# Reshaping a minibinder against the molybdopterin synthase sulfur carrier subunit

The target is the bacterial molybdopterin synthase sulfur carrier subunit.

Target sequence: MKLRVLLFAQCSDIVGSRKVDLDLPDGSTVQDLMDHFSAKYPPMKKLDRSIMLSVNQEYVEREQLLKDGDEVAVITPVSGG

Starting binder: DSLEEEIEKQIDNQAYIMIMIVLRAGAKSKRLKKLLRPVMTGDYTLEDLKEMEEEIKKEYGEDSEAYKEFREAREKAEELLKKLEEAKNQ

Every structure and outcome here is a computed prediction, and none has been checked by experiment.

## Round 1: R24W and M40Y

The R24W/M40Y variant is predicted to bind the target less tightly than the starting design, which remains the current lead. Both replacements install bulky aromatics, for an arginine on binder helix 1 and a methionine on helix 2. Neither design can be placed reliably on the target, so no contact explains the loss.

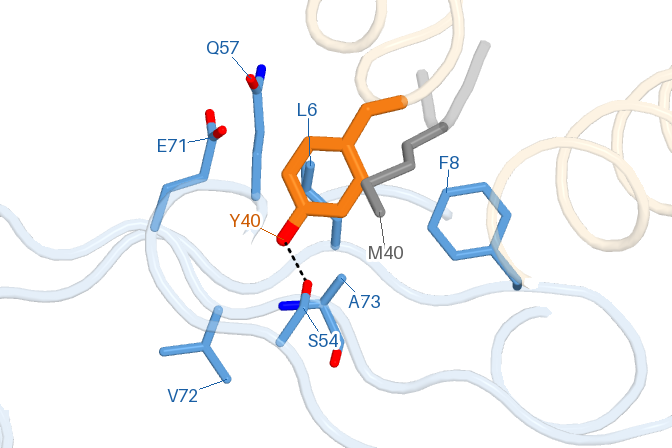
M40Y, with the old side chain in gray, the new one in orange, and target residues including Phe8, Gln57 and Ala73 in blue. Each close-up shows one of several predicted models, with close polar atoms joined by dashes; the discussion ignores those that don't recur across predictions.

## Round 2: Y16L and L36S

In the model, Y16L with L36S likely makes a looser binder than the current lead, and both are dropped. Helix 1 trades a ring for an aliphatic side chain, while helix 2 gives up a leucine for a small polar residue less suited to a helix. With no dependable binding mode, either could be responsible.

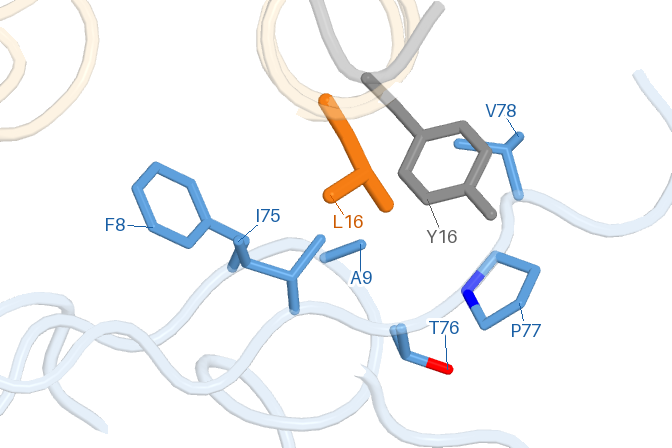
Y16L with target Phe8, Ala9 and Ile75 through Val78.

## Round 3: R24I and R37F

With R24I and R37F in place, predicted binding is weaker than for the current lead. Binder helices 1 and 2 each exchange a positive charge for a hydrophobic group. The added greasy surface does not settle the binder onto a site, and the arginines stay.

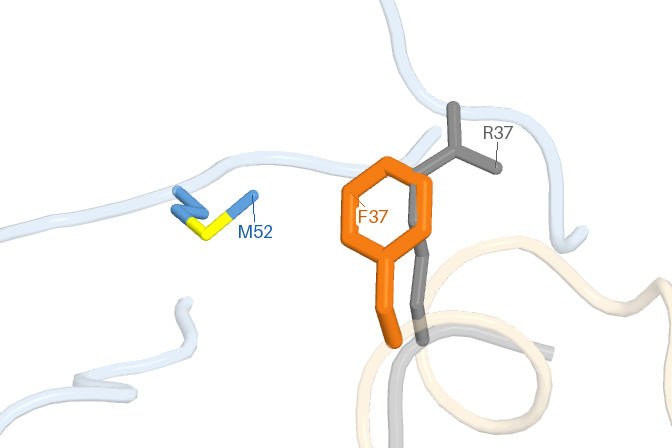
R37F with target Met52, the old binder superposed on the new pose.

## Round 4: M20V and L23K

Given M20V and L23K, affinity for the target is expected to decrease, so neither is kept. Valine shortens binder position 20, and lysine puts a charge one turn along helix 1. That may break up a hydrophobic stripe, though the docking is too uncertain to confirm it.

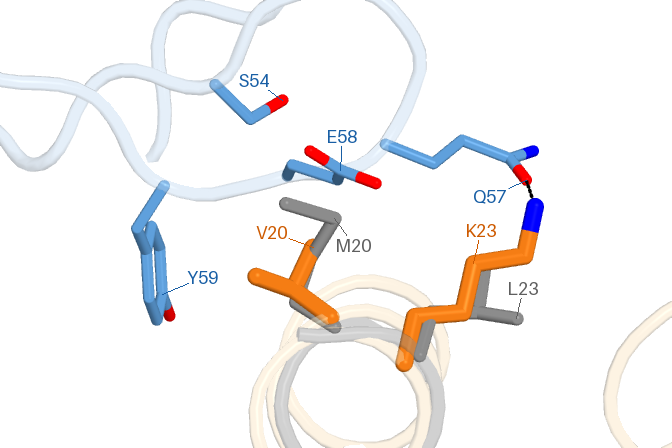
L23K and M20V with target Ser54, Gln57, Glu58 and Tyr59, the old binder superposed on the new pose.

## Round 5: L23M and L36K

Taken as a pair, L23M and L36K are predicted to loosen binding relative to the current lead, which stands. The first is a mild change on helix 1, while the second makes a hydrophobic position on helix 2 charged. There are still no trustworthy contacts to compare.

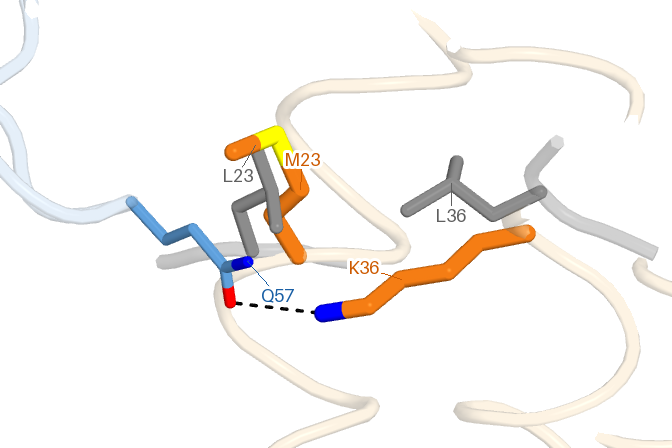
L23M and L36K with target Gln57, the old binder overlaid on the new pose.

## Round 6: M20Y and K33L

M20Y with K33L weakens the binder's predicted hold, and the pair is set aside. A flexible thioether on helix 1 becomes a rigid phenol, and helix 2 loses a charge. The complex is poorly defined before and after, leaving the cause open.

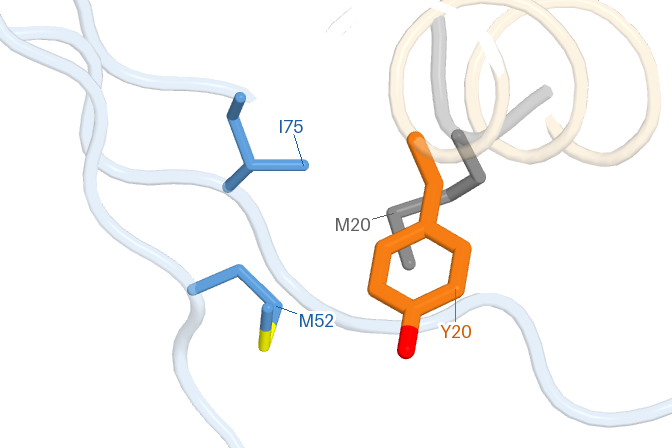
M20Y with target Met52 and Ile75.

## Round 7: Y16F and R24E

With Y16F and R24E in place, binding is expected to be weaker, and the current lead is unchanged. On helix 1, position 16 loses its hydroxyl but keeps its ring, and position 24 reverses charge. No clear orientation on the target emerges to account for the result.

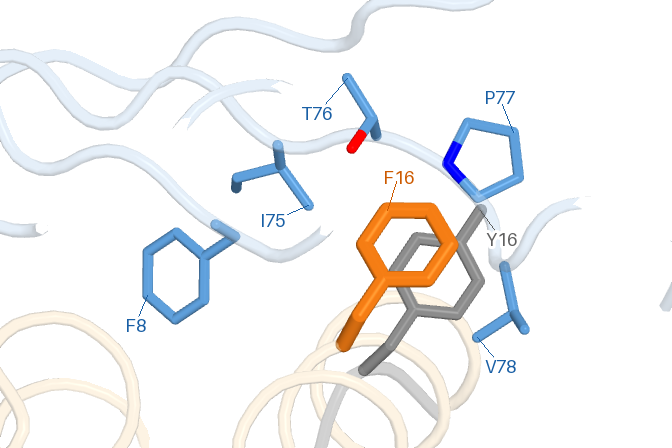
Y16F with target Phe8 and Ile75 through Val78.

## Round 8: L23A and T41S

After L23A and T41S, computed affinity falls, so both are discarded. Each trims a binder side chain, removing most of a leucine on helix 1 and a methyl group on helix 2. Less surface to bury is a plausible cost, but I have no firm interface to check it against.

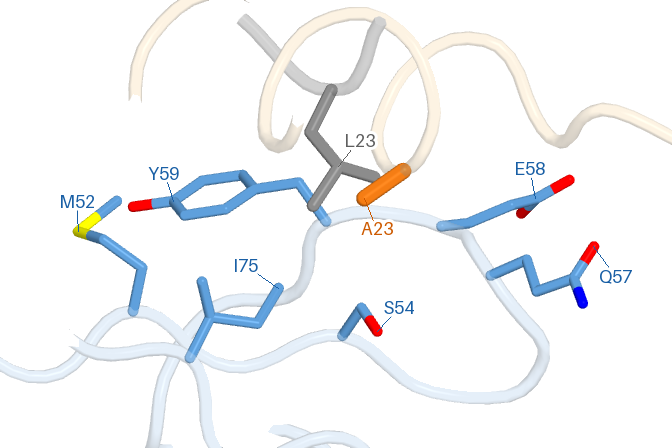
L23A with target residues including Met52, Ser54, Gln57 and Glu58.

## Round 9: N13S and R37K

The N13S/R37K variant is expected to hold the target less tightly than the current lead, and it goes no further. These are conservative replacements: position 13 on helix 1 stays polar, and position 37 on helix 2 stays positive. The unresolved docking offers no explanation.

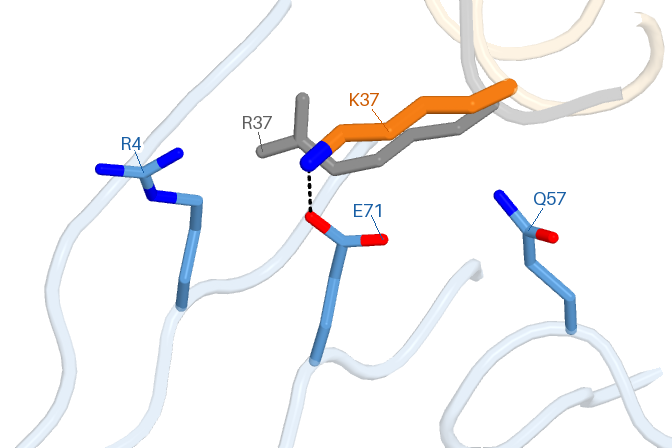
R37K with target Arg4, Gln57 and Glu71.

## Round 10: R24M and K33R

R24M with K33R is predicted to give a looser binder, so the starting design is still the current lead. Helix 1 loses a charge but keeps a long side chain, and helix 2 swaps an amine for a guanidinium. Where either sits on the target remains uncertain.

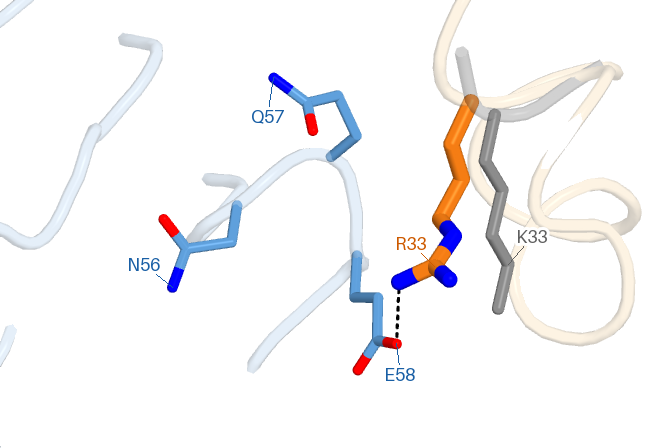
K33R with target Asn56, Gln57 and Glu58.

## Round 11: K9R and Y16I

With K9R and Y16I in place, predicted binding is far stronger than for the current lead, and both are carried forward. For the first time the binder takes up a well-defined position. Its Ile16, on helix 1, rests against target Phe8 on a strand and Val78 in a loop. Binder Arg9, on the same helix, makes no consistent contact.

My inference is that a compact, branched side chain fits these two hydrophobic residues better than tyrosine does. The effect is not isolated, however, and Arg9 could help indirectly. Leucine and phenylalanine at position 16 were both in losing variants, which could reflect either their shapes or the replacements that accompanied them.

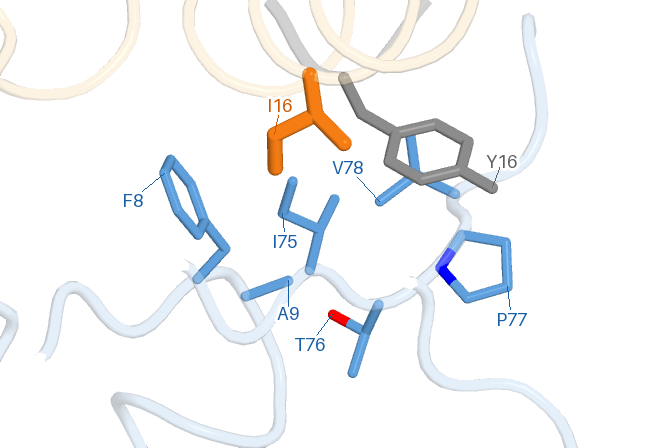
Y16I with target Phe8, Ala9 and Ile75 through Val78.

## Round 12: Q14H and L23S

Given Q14H and L23S, affinity is expected to drop sharply from that of the current lead, and neither is kept. On the lead's helix 1, Gln14 only grazes target Gly80, whereas Leu23 nestles against target Met52, Ser54, Gln57 and Glu58. The variant loses the defined binding mode. I suspect serine is too small and polar to take over that packing, though the histidine may contribute.

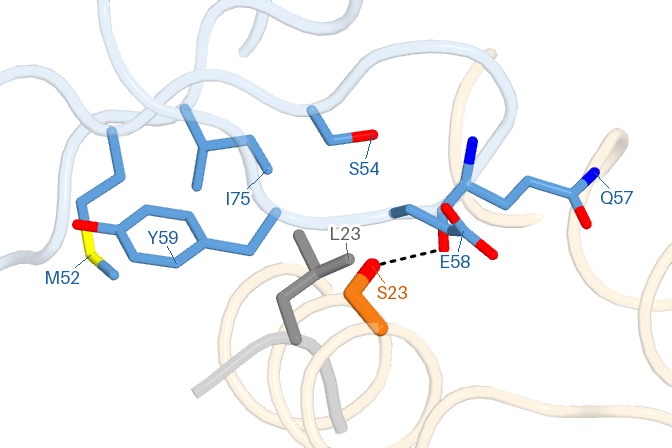
L23S with target residues including Met52, Ser54, Gln57 and Glu58.

## Round 13: L36Q and K76Y

Taken together, L36Q and K76Y leave predicted binding much weaker than for the current lead, which stands. Binder Leu36 on helix 2 lies against target Gln57, and binder Lys76 on helix 4 hydrogen-bonds to the backbone of target Gly80. Glutamine makes the first position polar, and tyrosine removes the amine from the second. Either could explain why the variant no longer docks convincingly.

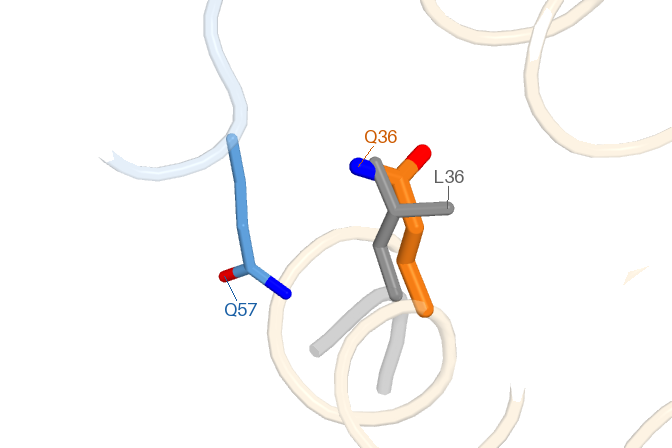
L36Q with target Gln57.

## Round 14: L23V and M40F

L23V with M40F is expected to make a far looser binder, and the pair is dropped. In the current lead, Leu23 covers the patch around target Met52, while Met40 reaches from helix 2 to target Phe8, Gln57 and Ala73. Both new residues are hydrophobic, yet the placement becomes unreliable. That suggests shape matters: valine may fall short, and a rigid ring may not fit where methionine can bend.

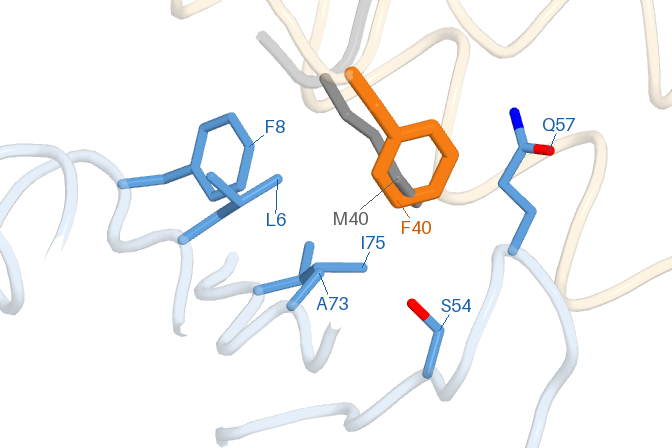
M40F with target residues including Phe8, Gln57 and Ala73.

## Round 15: D12E and L23E

With D12E and L23E in place, modelled binding is much weaker, and the current lead holds. Its Asp12, on helix 1, forms a salt bridge with target Arg18, but the variant has no dependable contacts to compare. Glutamate at binder position 23 would put a negative charge where leucine meets target Met52 and Glu58. Repulsion and the cost of burying that charge are plausible causes, although the salt bridge may suffer too.

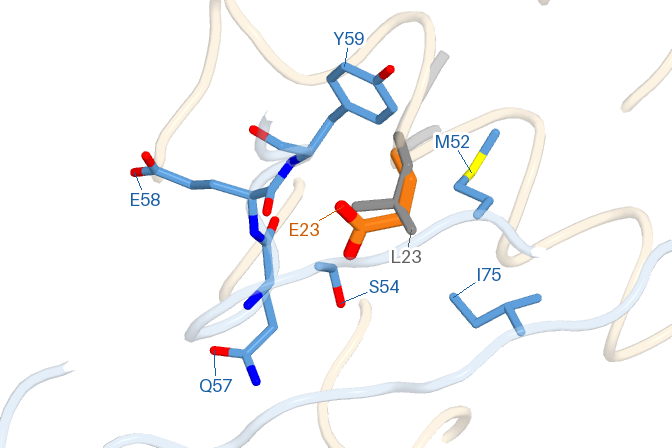
L23E with target residues including Met52 and Glu58, the variant superposed on the earlier design's pose.

## Round 16: D12E and P38K

After D12E and P38K, affinity is predicted to increase, and this variant becomes the current lead. One methylene longer than aspartate, binder Glu12 exchanges the salt bridge to target Arg18 for a hydrogen bond to the backbone of Ala9, in a target loop. Binder position 38 has no lasting contact before or after, but removing a proline may steady helix 2.

Either replacement could supply the gain. Glu12 is at least tolerated here, which points toward L23E as the main problem in the previous round.

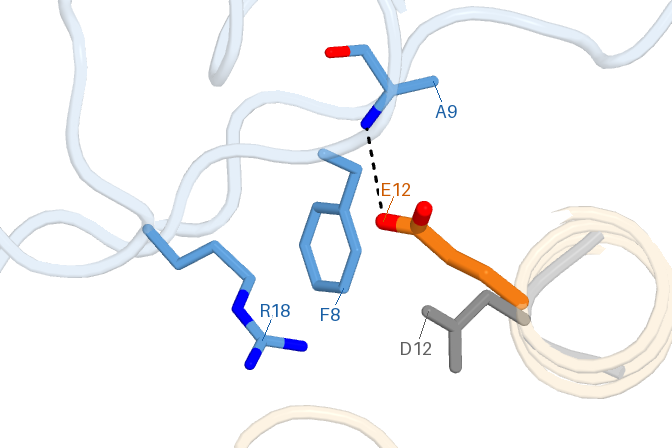
D12E with target Phe8, Ala9 and Arg18.

## Round 17: I19M and M40I

The I19M/M40I variant is predicted to bind less tightly than the current lead, and it is not retained. Position 19 on binder helix 1 leans on target Phe8 with either side chain. At position 40, methionine's close fit against target Phe8, Gln57 and Ala73 gives way to glancing contacts with those residues and with target Leu6, Arg18 and Ser54. Isoleucine's shorter reach seems the likelier cause.

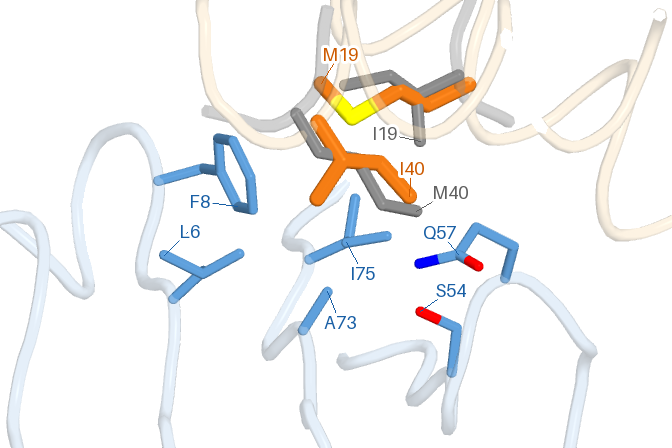
M40I and I19M with target residues including Leu6, Phe8, Gln57 and Ala73.

## Round 18: M20L and R24F

M20L with R24F is expected to make a looser binder than the current lead, so neither is adopted. On binder helix 1, Met20 spans target Met52, Ile75 and Pro77, whereas leucine keeps the first two and misses the proline. Binder position 24 sits against target Met52 as either arginine or phenylalanine. The lost proline contact may explain the decline, though removing the charge could also matter.

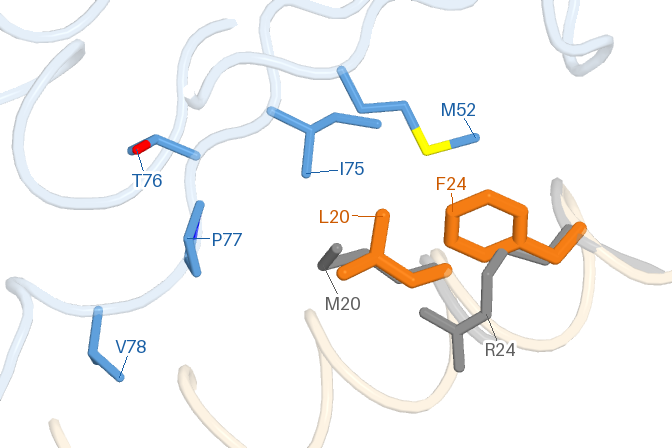
M20L and R24F with target Met52 and Ile75 through Val78.

## What this target wants from a binder

The best design overall comes from round 16. It carries K9R, D12E, Y16I and P38K, and is predicted to bind far better than the start, with a well-defined interface.

Final binder: DSLEEEIERQIENQAIIMIMIVLRAGAKSKRLKKLLRKVMTGDYTLEDLKEMEEEIKKEYGEDSEAYKEFREAREKAEELLKKLEEAKNQ

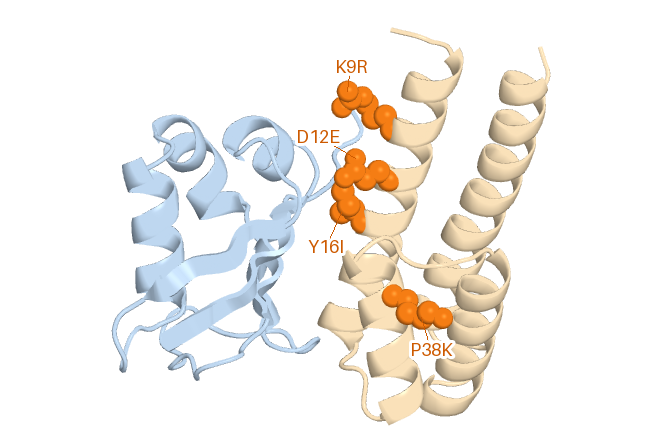
The whole final complex, with the target in pale blue, the binder in pale orange, and side chains that differ from the start as orange spheres.

The predictions favor a hydrophobic, nonaromatic face across binder helices 1 and 2. Binder Ile16, Ile19 and Met40 gather around target Phe8, while binder Asn13, Ile16 and Ile17 cover target Val78. Long, flexible methionines suit positions 20 and 40, reaching target Pro77 and Ala73 respectively. Leucine suits positions 23 and 36, both against target Gln57.

Around that core, the models favor binder Glu12 bonding to the backbone of target Ala9, binder Arg24 lying against target Met52, and salt bridges from binder Lys33 and Arg37 to target Glu58 and Glu71 respectively. Helix 2 may also do better without proline at position 38.

The predictions disfavor shrinking or charging binder Leu23, making Leu36 polar, putting rings or branched side chains at positions 20 and 40, and removing the positive charges at 24, 33 and 37. Because every replacement came paired with another, these preferences for individual positions remain inferences.